Fitting a nanobody to a HicB antitoxin

How can a binder cover greasy side chains when carboxylates lie right beside them? Burying hydrocarbon is generally favorable, but taking water away from a charge is costly unless a polar partner steps in. This site poses both demands, with acidic, aromatic and aliphatic residues spread over a helical surface and nearby strands and loops.

The target is a HicB family antitoxin from a type II toxin-antitoxin system of Oscillatoriales: MVQGDRDIMLTYKGYTGNIEVDTDSRMFHGSVLDVKDVIAYHGSSYEELEQDFRGAIDDYLEYCRELGETLDKSLF

The starting binder is a nanobody (VHH) of 116 residues: QVQLQESGGGLVQPGGSLRLSCAASGDTRRIYSVGWYRQSPGKQRELVATIRHSGGTNHVYSVKGRFTISRENAKNAWYLQMNSLKPEDTGVYYCHAVALGAGESWGQGTQVTVSS

Structure prediction before any mutation:
């Protein structure tokens, strides 16, 4: 589904996230797939959305390290 | 469990300012992101702004440059500074927190009314 797809997925550091568009708020948003925690991201443009997605994952991984928790990614 | 309590809402004239506060209690050590949402009558609840553990923020287009989300250094309180308020900003504002391993929590909301 990646080539020529309209269901574009974000990928970063082995995580995958969806993209949804809210035309009323002019907002892109989504959440990371296949993790038990809620990792949401938003942006007013695709570029902002992708930056927020990457930032959300970096923050999540750092916070997990700080709490001493095992990274909870179902793909591992 | 994390419990959230909003405060600081009220009636304000267009162009005015308000500062909303969100205080968290319970198992707050696991909070890694907080957001403000709002709901106007007859509409769905919508995101306003978010802030992550690292301090990274996001604001929706309609409030950029007018609203600023921030957190207290002790990490148990968050704020939404709302400047240049418009009638369209009227609604109930909810604090939302996501905590590792505990899911998400919502406050009960605080009313903001922008009217002359």
């Amino acid at each position: 589904m990646v080539q020529g797809d309209r269901d574009i997925m974000l990928t970063y550091k082995g995580y995958t996230g969806n993209i949804e568009v809210d035309t009323d708020s002019r907002m892109f948003h989504g959440s990371v797939l296949d993790v038990k925690d809620v990792i949401a991201y938003h942006g007013s443009s695709y570029e902002e959305l992708e930056q927020d997605f990457r930032g959300a994952i970096d923050d999540y991984l750092e916070y997990c390290r700080e709490l001493g928790e095992t990274l909870d990614k179902s793909l591992f | 469990q994390v419990q959230l309590q909003e405060s600081g809402g009220g009636l304000v004239q267009p162009g005015g300012s308000l500062r909303l506060s969100c205080a968290a209690s319970g198992d707050t050590r696991r909070i890694y992101s907080v957001g403000w949402y709002r709901q106007s009558p007859g509409k769905q609840r919508e995101l306003v702004a978010t802030i992550r553990h690292s301090g990274g923020t996001n604001h929706v287009y309609s409030v950029k440059g007018r609203f600023t989300i921030s957190r207290e250094n002790a990490k148990n309180a968050w704020y939404l500074q709302m400047n240049s308020l418009k009638p369209e900003d009227t609604g109930v504002y909810y604090c939302h927190a996501v905590a590792l391993g505990a899911g998400e929590s919502w406050g009960q909301g605080t009313q903001v009314t922008v009217s002359s």

All structures and binding effects here come from computation, not measurement. Numbering is sequential along each chain and follows no antibody scheme. Each variant is built from the best design so far and compared with it.

Problem: Does the Tyr32Phe variant, in the binder's CDR1 loop, weaken or strengthen association with the target?

Solution: It is predicted to strengthen it, and Phe32 is carried forward. Tyr32 hydrogen bonds to the backbone of target Val38 and Ile39. Phenylalanine gives up those bonds, stays against target Tyr60 and Tyr63, and also meets Asp59. Nearby, binder Arg52 gains a salt bridge to target Asp59, while binder His53 loses its hydrogen bond to target Glu66. The ring may settle better without a hydroxyl to satisfy.

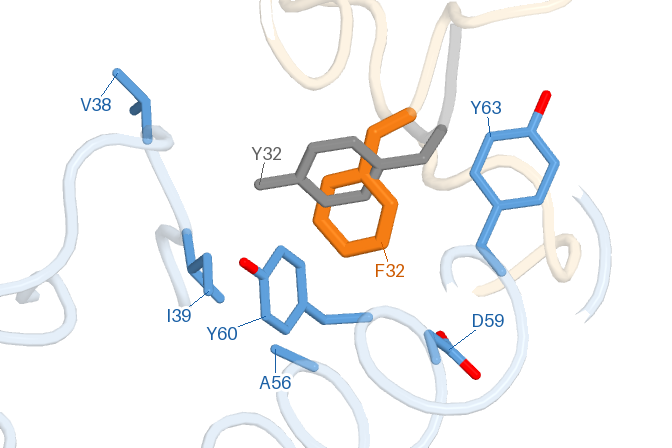
Tyr32Phe beside target Val38, Ile39, Tyr60 and Tyr63, with the old side chain gray, the new one orange and target residues blue. Only one of the repeated predictions is pictured each time, with dashes for its possible hydrogen bonds; the text goes by what most predictions agree on, which may be fewer bonds.

Problem: If Phe32Met were made, would you call the result a stronger or weaker binder?

Solution: Weaker, by prediction, so Phe32 stays. Methionine touches the same target residues, Asp59, Tyr60 and Tyr63, but Asp59 loses its salt bridge with binder Arg52 and its packing with binder Ser54. A flexible chain may support this region less well than a rigid ring.

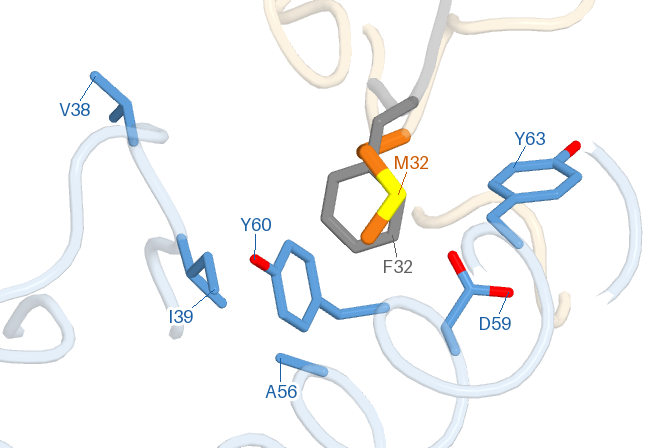
Phe32Met with target Asp59, Tyr60 and Tyr63.

Problem: Can you tell me whether Leu100Tyr, in CDR3, improves or worsens binding?

Solution: It worsens predicted binding and is dropped. Leucine rests against target Asp37, Tyr60 and Tyr63, whereas tyrosine cannot be placed reliably. The ring may be too bulky, but there are no dependable contacts to confirm that.

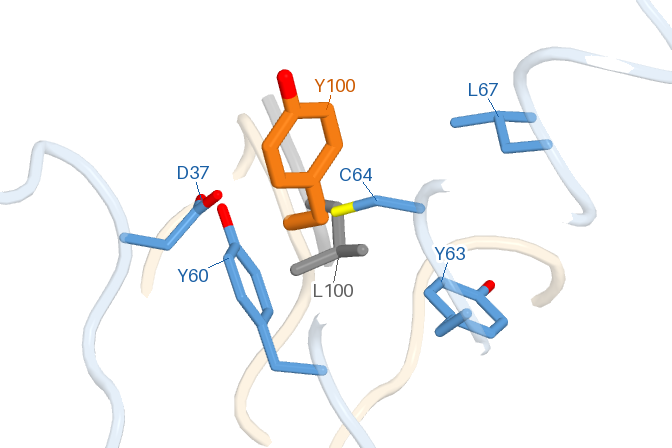
Leu100Tyr with target Asp37, Tyr60 and Tyr63.

Problem: Say whether Leu100Ile raises binding.

Solution: It does in the model, and Ile100 is kept. Isoleucine retains target Tyr60 and Tyr63 and trades Asp37 for Cys64 and Leu67. Branching closer to the backbone seems to suit this hydrophobic patch, even though binder Arg30 loses its salt bridge to target Glu69.

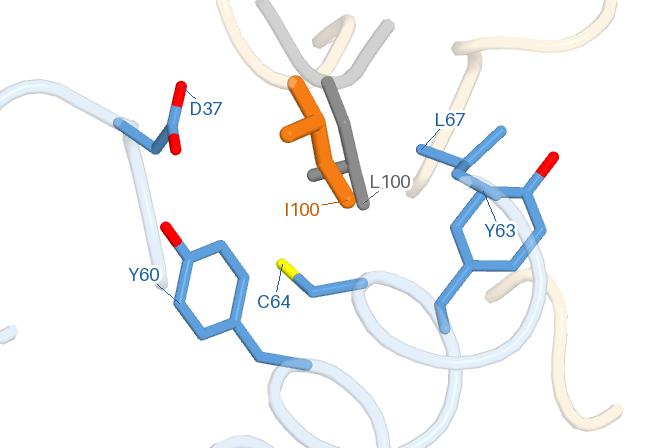
Leu100Ile with target Tyr60, Tyr63, Cys64 and Leu67.

Problem: True or false: with Arg29Ser in CDR1 and Arg52Leu and Ser54Asn in CDR2, the binder no longer binds as well as the best design so far.

Solution: False; it is predicted to bind about as well, and the set is not adopted. Ser29 keeps the backbone hydrogen bond to target Tyr63 but leaves Thr70. Leu52 lies against target Ala56 and Asp59, forfeiting the salt bridges to Asp52 and Asp59, and Asn54 bonds to Asp59 through its backbone. Elsewhere, binder Arg30 and Lys64 gain salt bridges to target Glu69 and Glu48, and binder His53 gains a backbone bond to target Asp59. Gains may offset losses, but the individual effects cannot be separated.

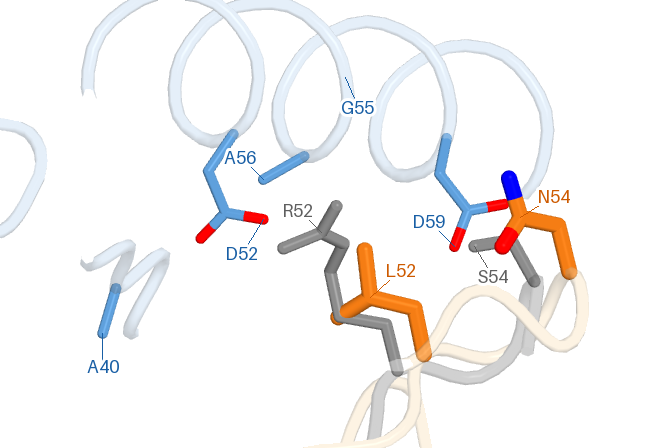
Arg52Leu and Ser54Asn with target Asp52, Ala56 and Asp59.

Problem: Does the Phe32Leu variant weaken or strengthen association?

Solution: It weakens the modelled association, so Phe32 remains. Leucine still meets target Asp59 and Tyr60 but no longer reaches Tyr63. Together with the methionine result, this suggests that a greasy side chain is not enough and the flat ring matters.

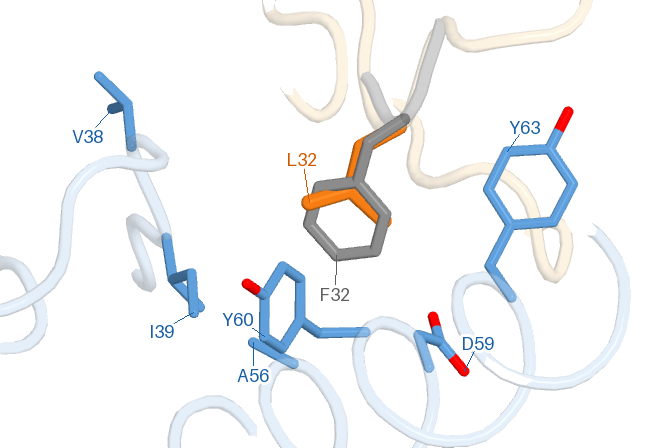
Phe32Leu with target Asp59, Tyr60 and Tyr63.

Problem: If Ser54Arg were made, would you call the binder stronger or weaker?

Solution: Neither; predicted binding is comparable, and Ser54 stays. Arginine exchanges serine's hydrogen bond to target Asp59 for a salt bridge to Glu66, lying along Asp59 and Glu62. Binder Lys64 also pairs with target Glu48. The new charge pairs may only repay the lost bond and the cost of ordering a long chain.

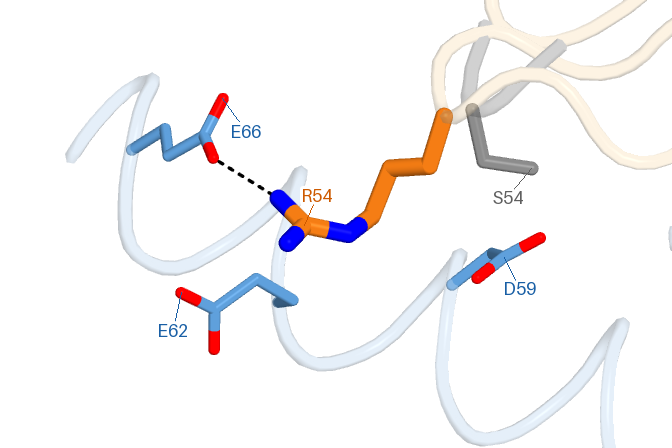
Ser54Arg with target Asp59, Glu62 and Glu66.

Problem: Can you tell me whether Arg52Tyr improves or worsens binding?

Solution: It worsens computed binding, and Arg52 is retained. Tyrosine keeps contact with target Ala56 and hydrogen bonds to target Asp52 and the Ala40 backbone. These neutral bonds apparently do not replace arginine's salt bridges to Asp52 and Asp59, even with binder Lys64 now pairing with target Glu48.

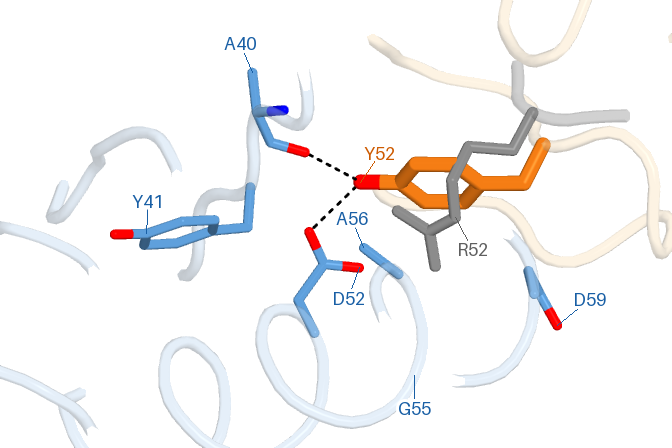
Arg52Tyr with target Ala40, Asp52, Ala56 and Asp59.

Problem: Say whether Gly101Arg, in CDR3, raises binding.

Solution: It does, by prediction, and Arg101 is carried forward. The backbone hydrogen bond to target Asp37 survives. The new side chain adds salt bridges to target Asp37 and Glu69 and hydrogen bonds to Tyr60 and the Thr70 backbone, while binder Arg30 regains target Glu69. A long cation plausibly exploits acidic groups that glycine cannot pair with.

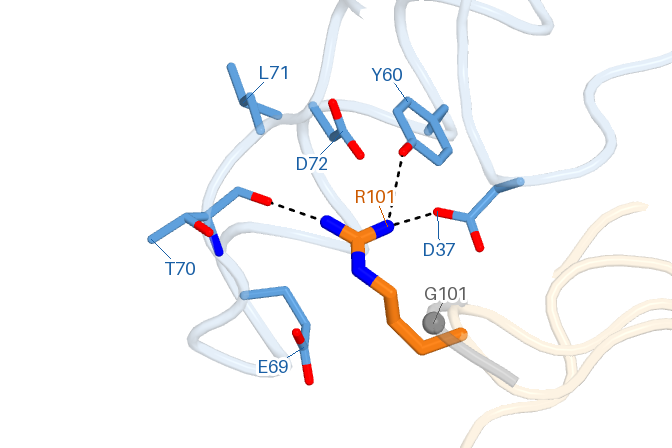
Gly101Arg with target Asp37, Tyr60, Glu69 and Thr70.

Problem: True or false: with Ile100Met, the binder no longer binds as well as the best design so far.

Solution: True, it is expected to bind less well, so Ile100 stays. Methionine keeps target Tyr60, Tyr63, Cys64 and Leu67 but loses Asp37, against which binder Arg101 now rests. So small a shift explains little; isoleucine's stiffer shape may be the advantage.

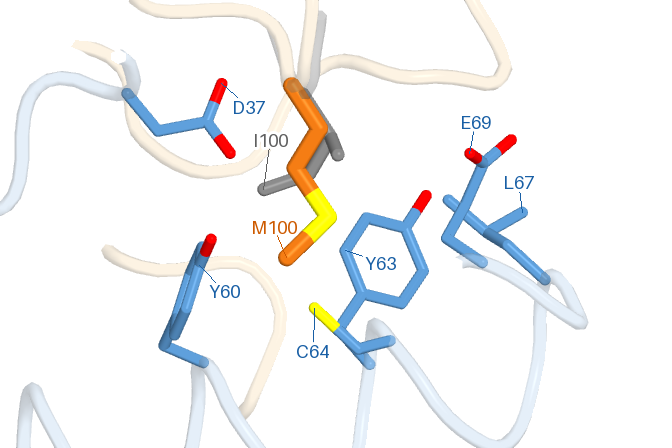
Ile100Met with target Asp37, Tyr60, Tyr63, Cys64 and Leu67.

Problem: Does the Arg52Thr variant weaken or strengthen association?

Solution: It greatly weakens predicted association and is discarded. Threonine offers a hydrogen bond to target Asp59 in place of salt bridges to Asp52 and Asp59 and contact with Ala56. Binder Ser54 and Asn58 also lose their packing against target Asp59 and His42, respectively. Losing charge and reach together probably accounts for the large drop.

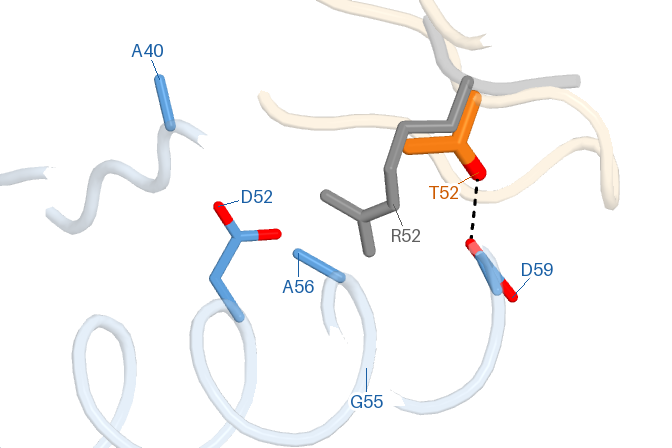
Arg52Thr with target Asp52, Ala56 and Asp59.

Problem: If Arg52Lys were made, would you call the result a stronger or weaker binder?

Solution: Weaker in the model, so Arg52 stays. Lysine preserves the salt bridge to target Asp52 and the contact with Ala56 but lets go of Asp59. Its compact ammonium group seems unable to span both carboxylates as arginine's broad guanidinium does.

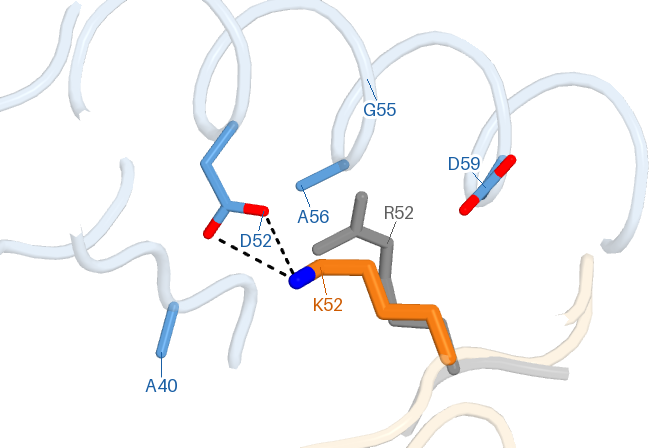
Arg52Lys with target Asp52, Ala56 and Asp59.

Problem: Can you tell me whether Arg29Phe improves or worsens binding?

Solution: It worsens predicted binding and is not kept. Phenylalanine retains the backbone hydrogen bond to target Tyr63 and the contact with Leu67, and adds Leu71. The contacts do not explain the decline.

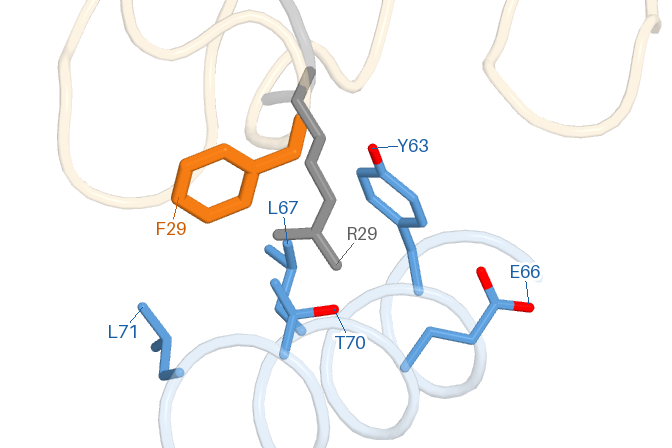
Arg29Phe with target Tyr63, Leu67 and Leu71.

Problem: Say whether Val98Ala, in CDR3, raises binding.

Solution: It doesn't; computed binding is about flat, and Val98 stays. Either side chain touches target Val38, so valine's extra methyl groups may contribute little. Binder Arg101 gains packing with target Glu69 and a salt bridge to Asp72, without evident net benefit.

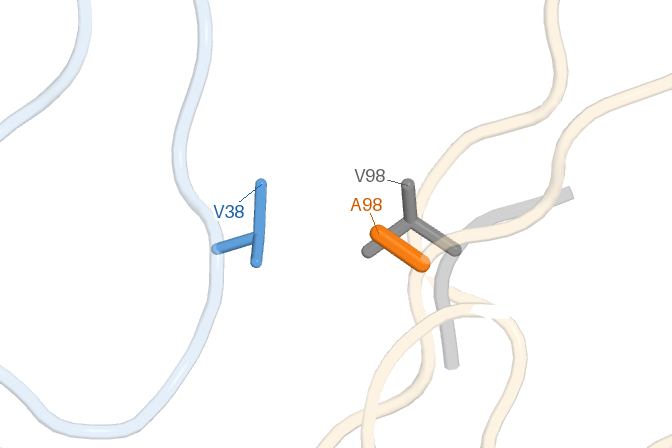
Val98Ala with target Val38.

Problem: True or false: with Thr28Val and Arg29Ile in CDR1 and Gly56Lys in CDR2, the binder no longer binds as well as the best design so far.

Solution: False; it is predicted to bind better, and all three are kept. Position 28 has no lasting target contact before or after. Ile29 holds the backbone bond to target Tyr63 but leaves Leu67. Lys56 forms a salt bridge to target Asp52, where glycine had no stable partner. Meanwhile, binder Arg52 loses packing against target Asp59 while keeping that salt bridge, and binder Arg101 loses its bonds to target Tyr60 and Glu69. The new charge pair could help, but no variant isolates it.

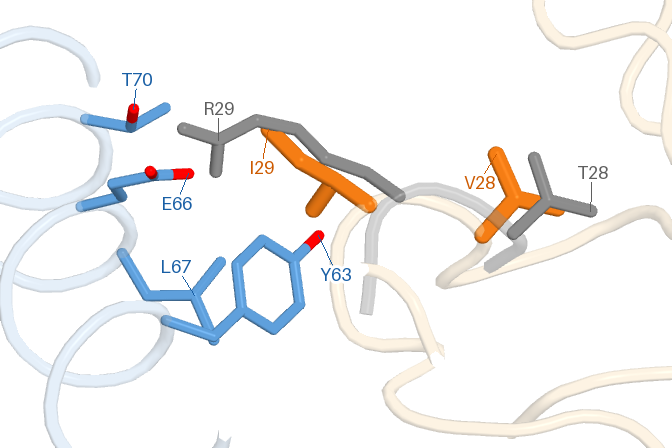
Arg29Ile and Thr28Val with target Tyr63, Glu66, Leu67 and Thr70.

Problem: Does the Arg52His variant weaken or strengthen association?

Solution: It weakens the modelled association sharply and is dropped. Histidine touches target Ala56 and hydrogen bonds to Asp59, but arginine's salt bridges vanish, presumably because histidine is shorter and mostly uncharged. Renewed contacts from binder Ile29 to target Leu67 and from binder Arg101 to target Tyr60 do not make up the difference.

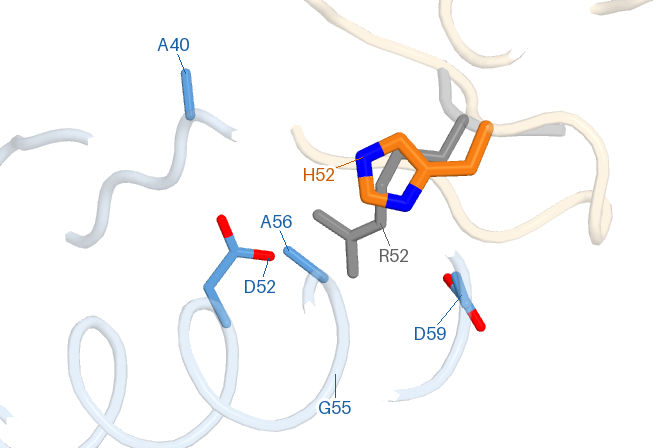
Arg52His with target Asp52, Ala56 and Asp59.

Problem: If Arg52Lys were made with Lys56 now present, would you call the binder stronger or weaker?

Solution: Far weaker, by prediction, so Arg52 remains. Lysine again holds target Asp52 and Ala56 and misses Asp59, although binder Arg101 recovers its bond to target Tyr60. The penalty is larger than before, perhaps because both lysines now depend on the same carboxylate.

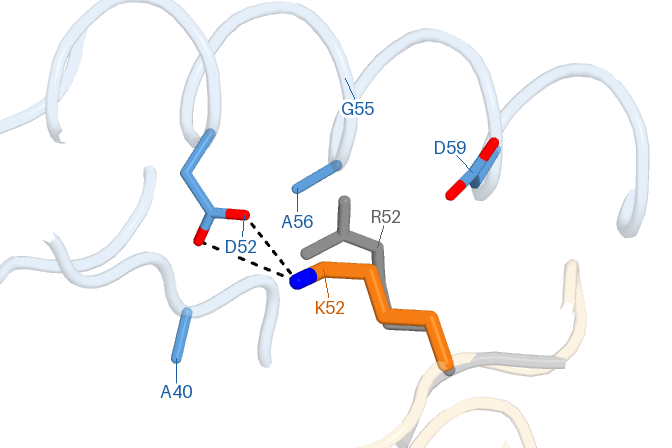
Arg52Lys beside target Asp52, Ala56 and Asp59.

The best design overall combines Thr28Val, Arg29Ile, Tyr32Phe, Gly56Lys, Leu100Ile and Gly101Arg. It is predicted to bind far better than the start, and its interface is modelled with confidence.

Its sequence is: QVQLQESGGGLVQPGGSLRLSCAASGDVIRIFSVGWYRQSPGKQRELVATIRHSGKTNHVYSVKGRFTISRENAKNAWYLQMNSLKPEDTGVYYCHAVAIRAGESWGQGTQVTVSS

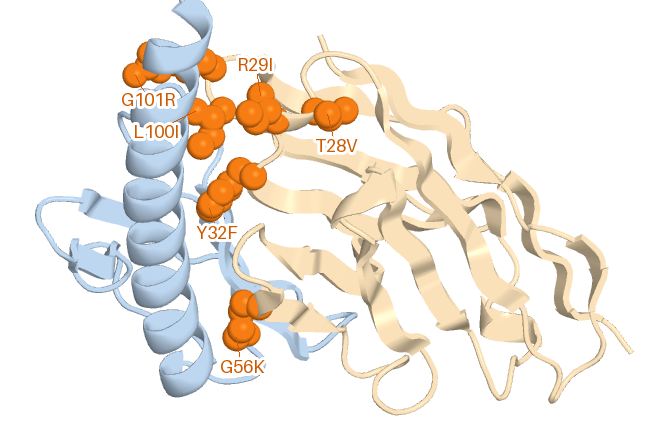
The whole final complex, with the target pale blue, the binder pale orange and side chains that differ from the start as orange spheres.

What does this target want from a binder? The predictions favor closely fitted nonpolar side chains over target Tyr60, Tyr63, Cys64 and Leu67. At binder position 32, that means phenylalanine over tyrosine, methionine or leucine. At position 100, it means isoleucine over leucine, methionine or tyrosine.

Around that patch, they favor well-placed positive charge. Binder Arg52 spans target Asp52 and Asp59, and every lone replacement tried there lowers predicted binding, even lysine. Leucine breaks even, but only appears alongside other changes. Arginine is also preferred to glycine at binder position 101, beside target Asp37, though only its backbone bond persists in the final model. Binder Lys56 pairs with target Asp52, but shares its credit with Val28 and Ile29.

Binder positions 54 and 98 tolerate the replacements tried. The predictions argue against phenylalanine at position 29, against giving up the ring at 32 or the guanidinium at 52, and against assuming that an added contact must help.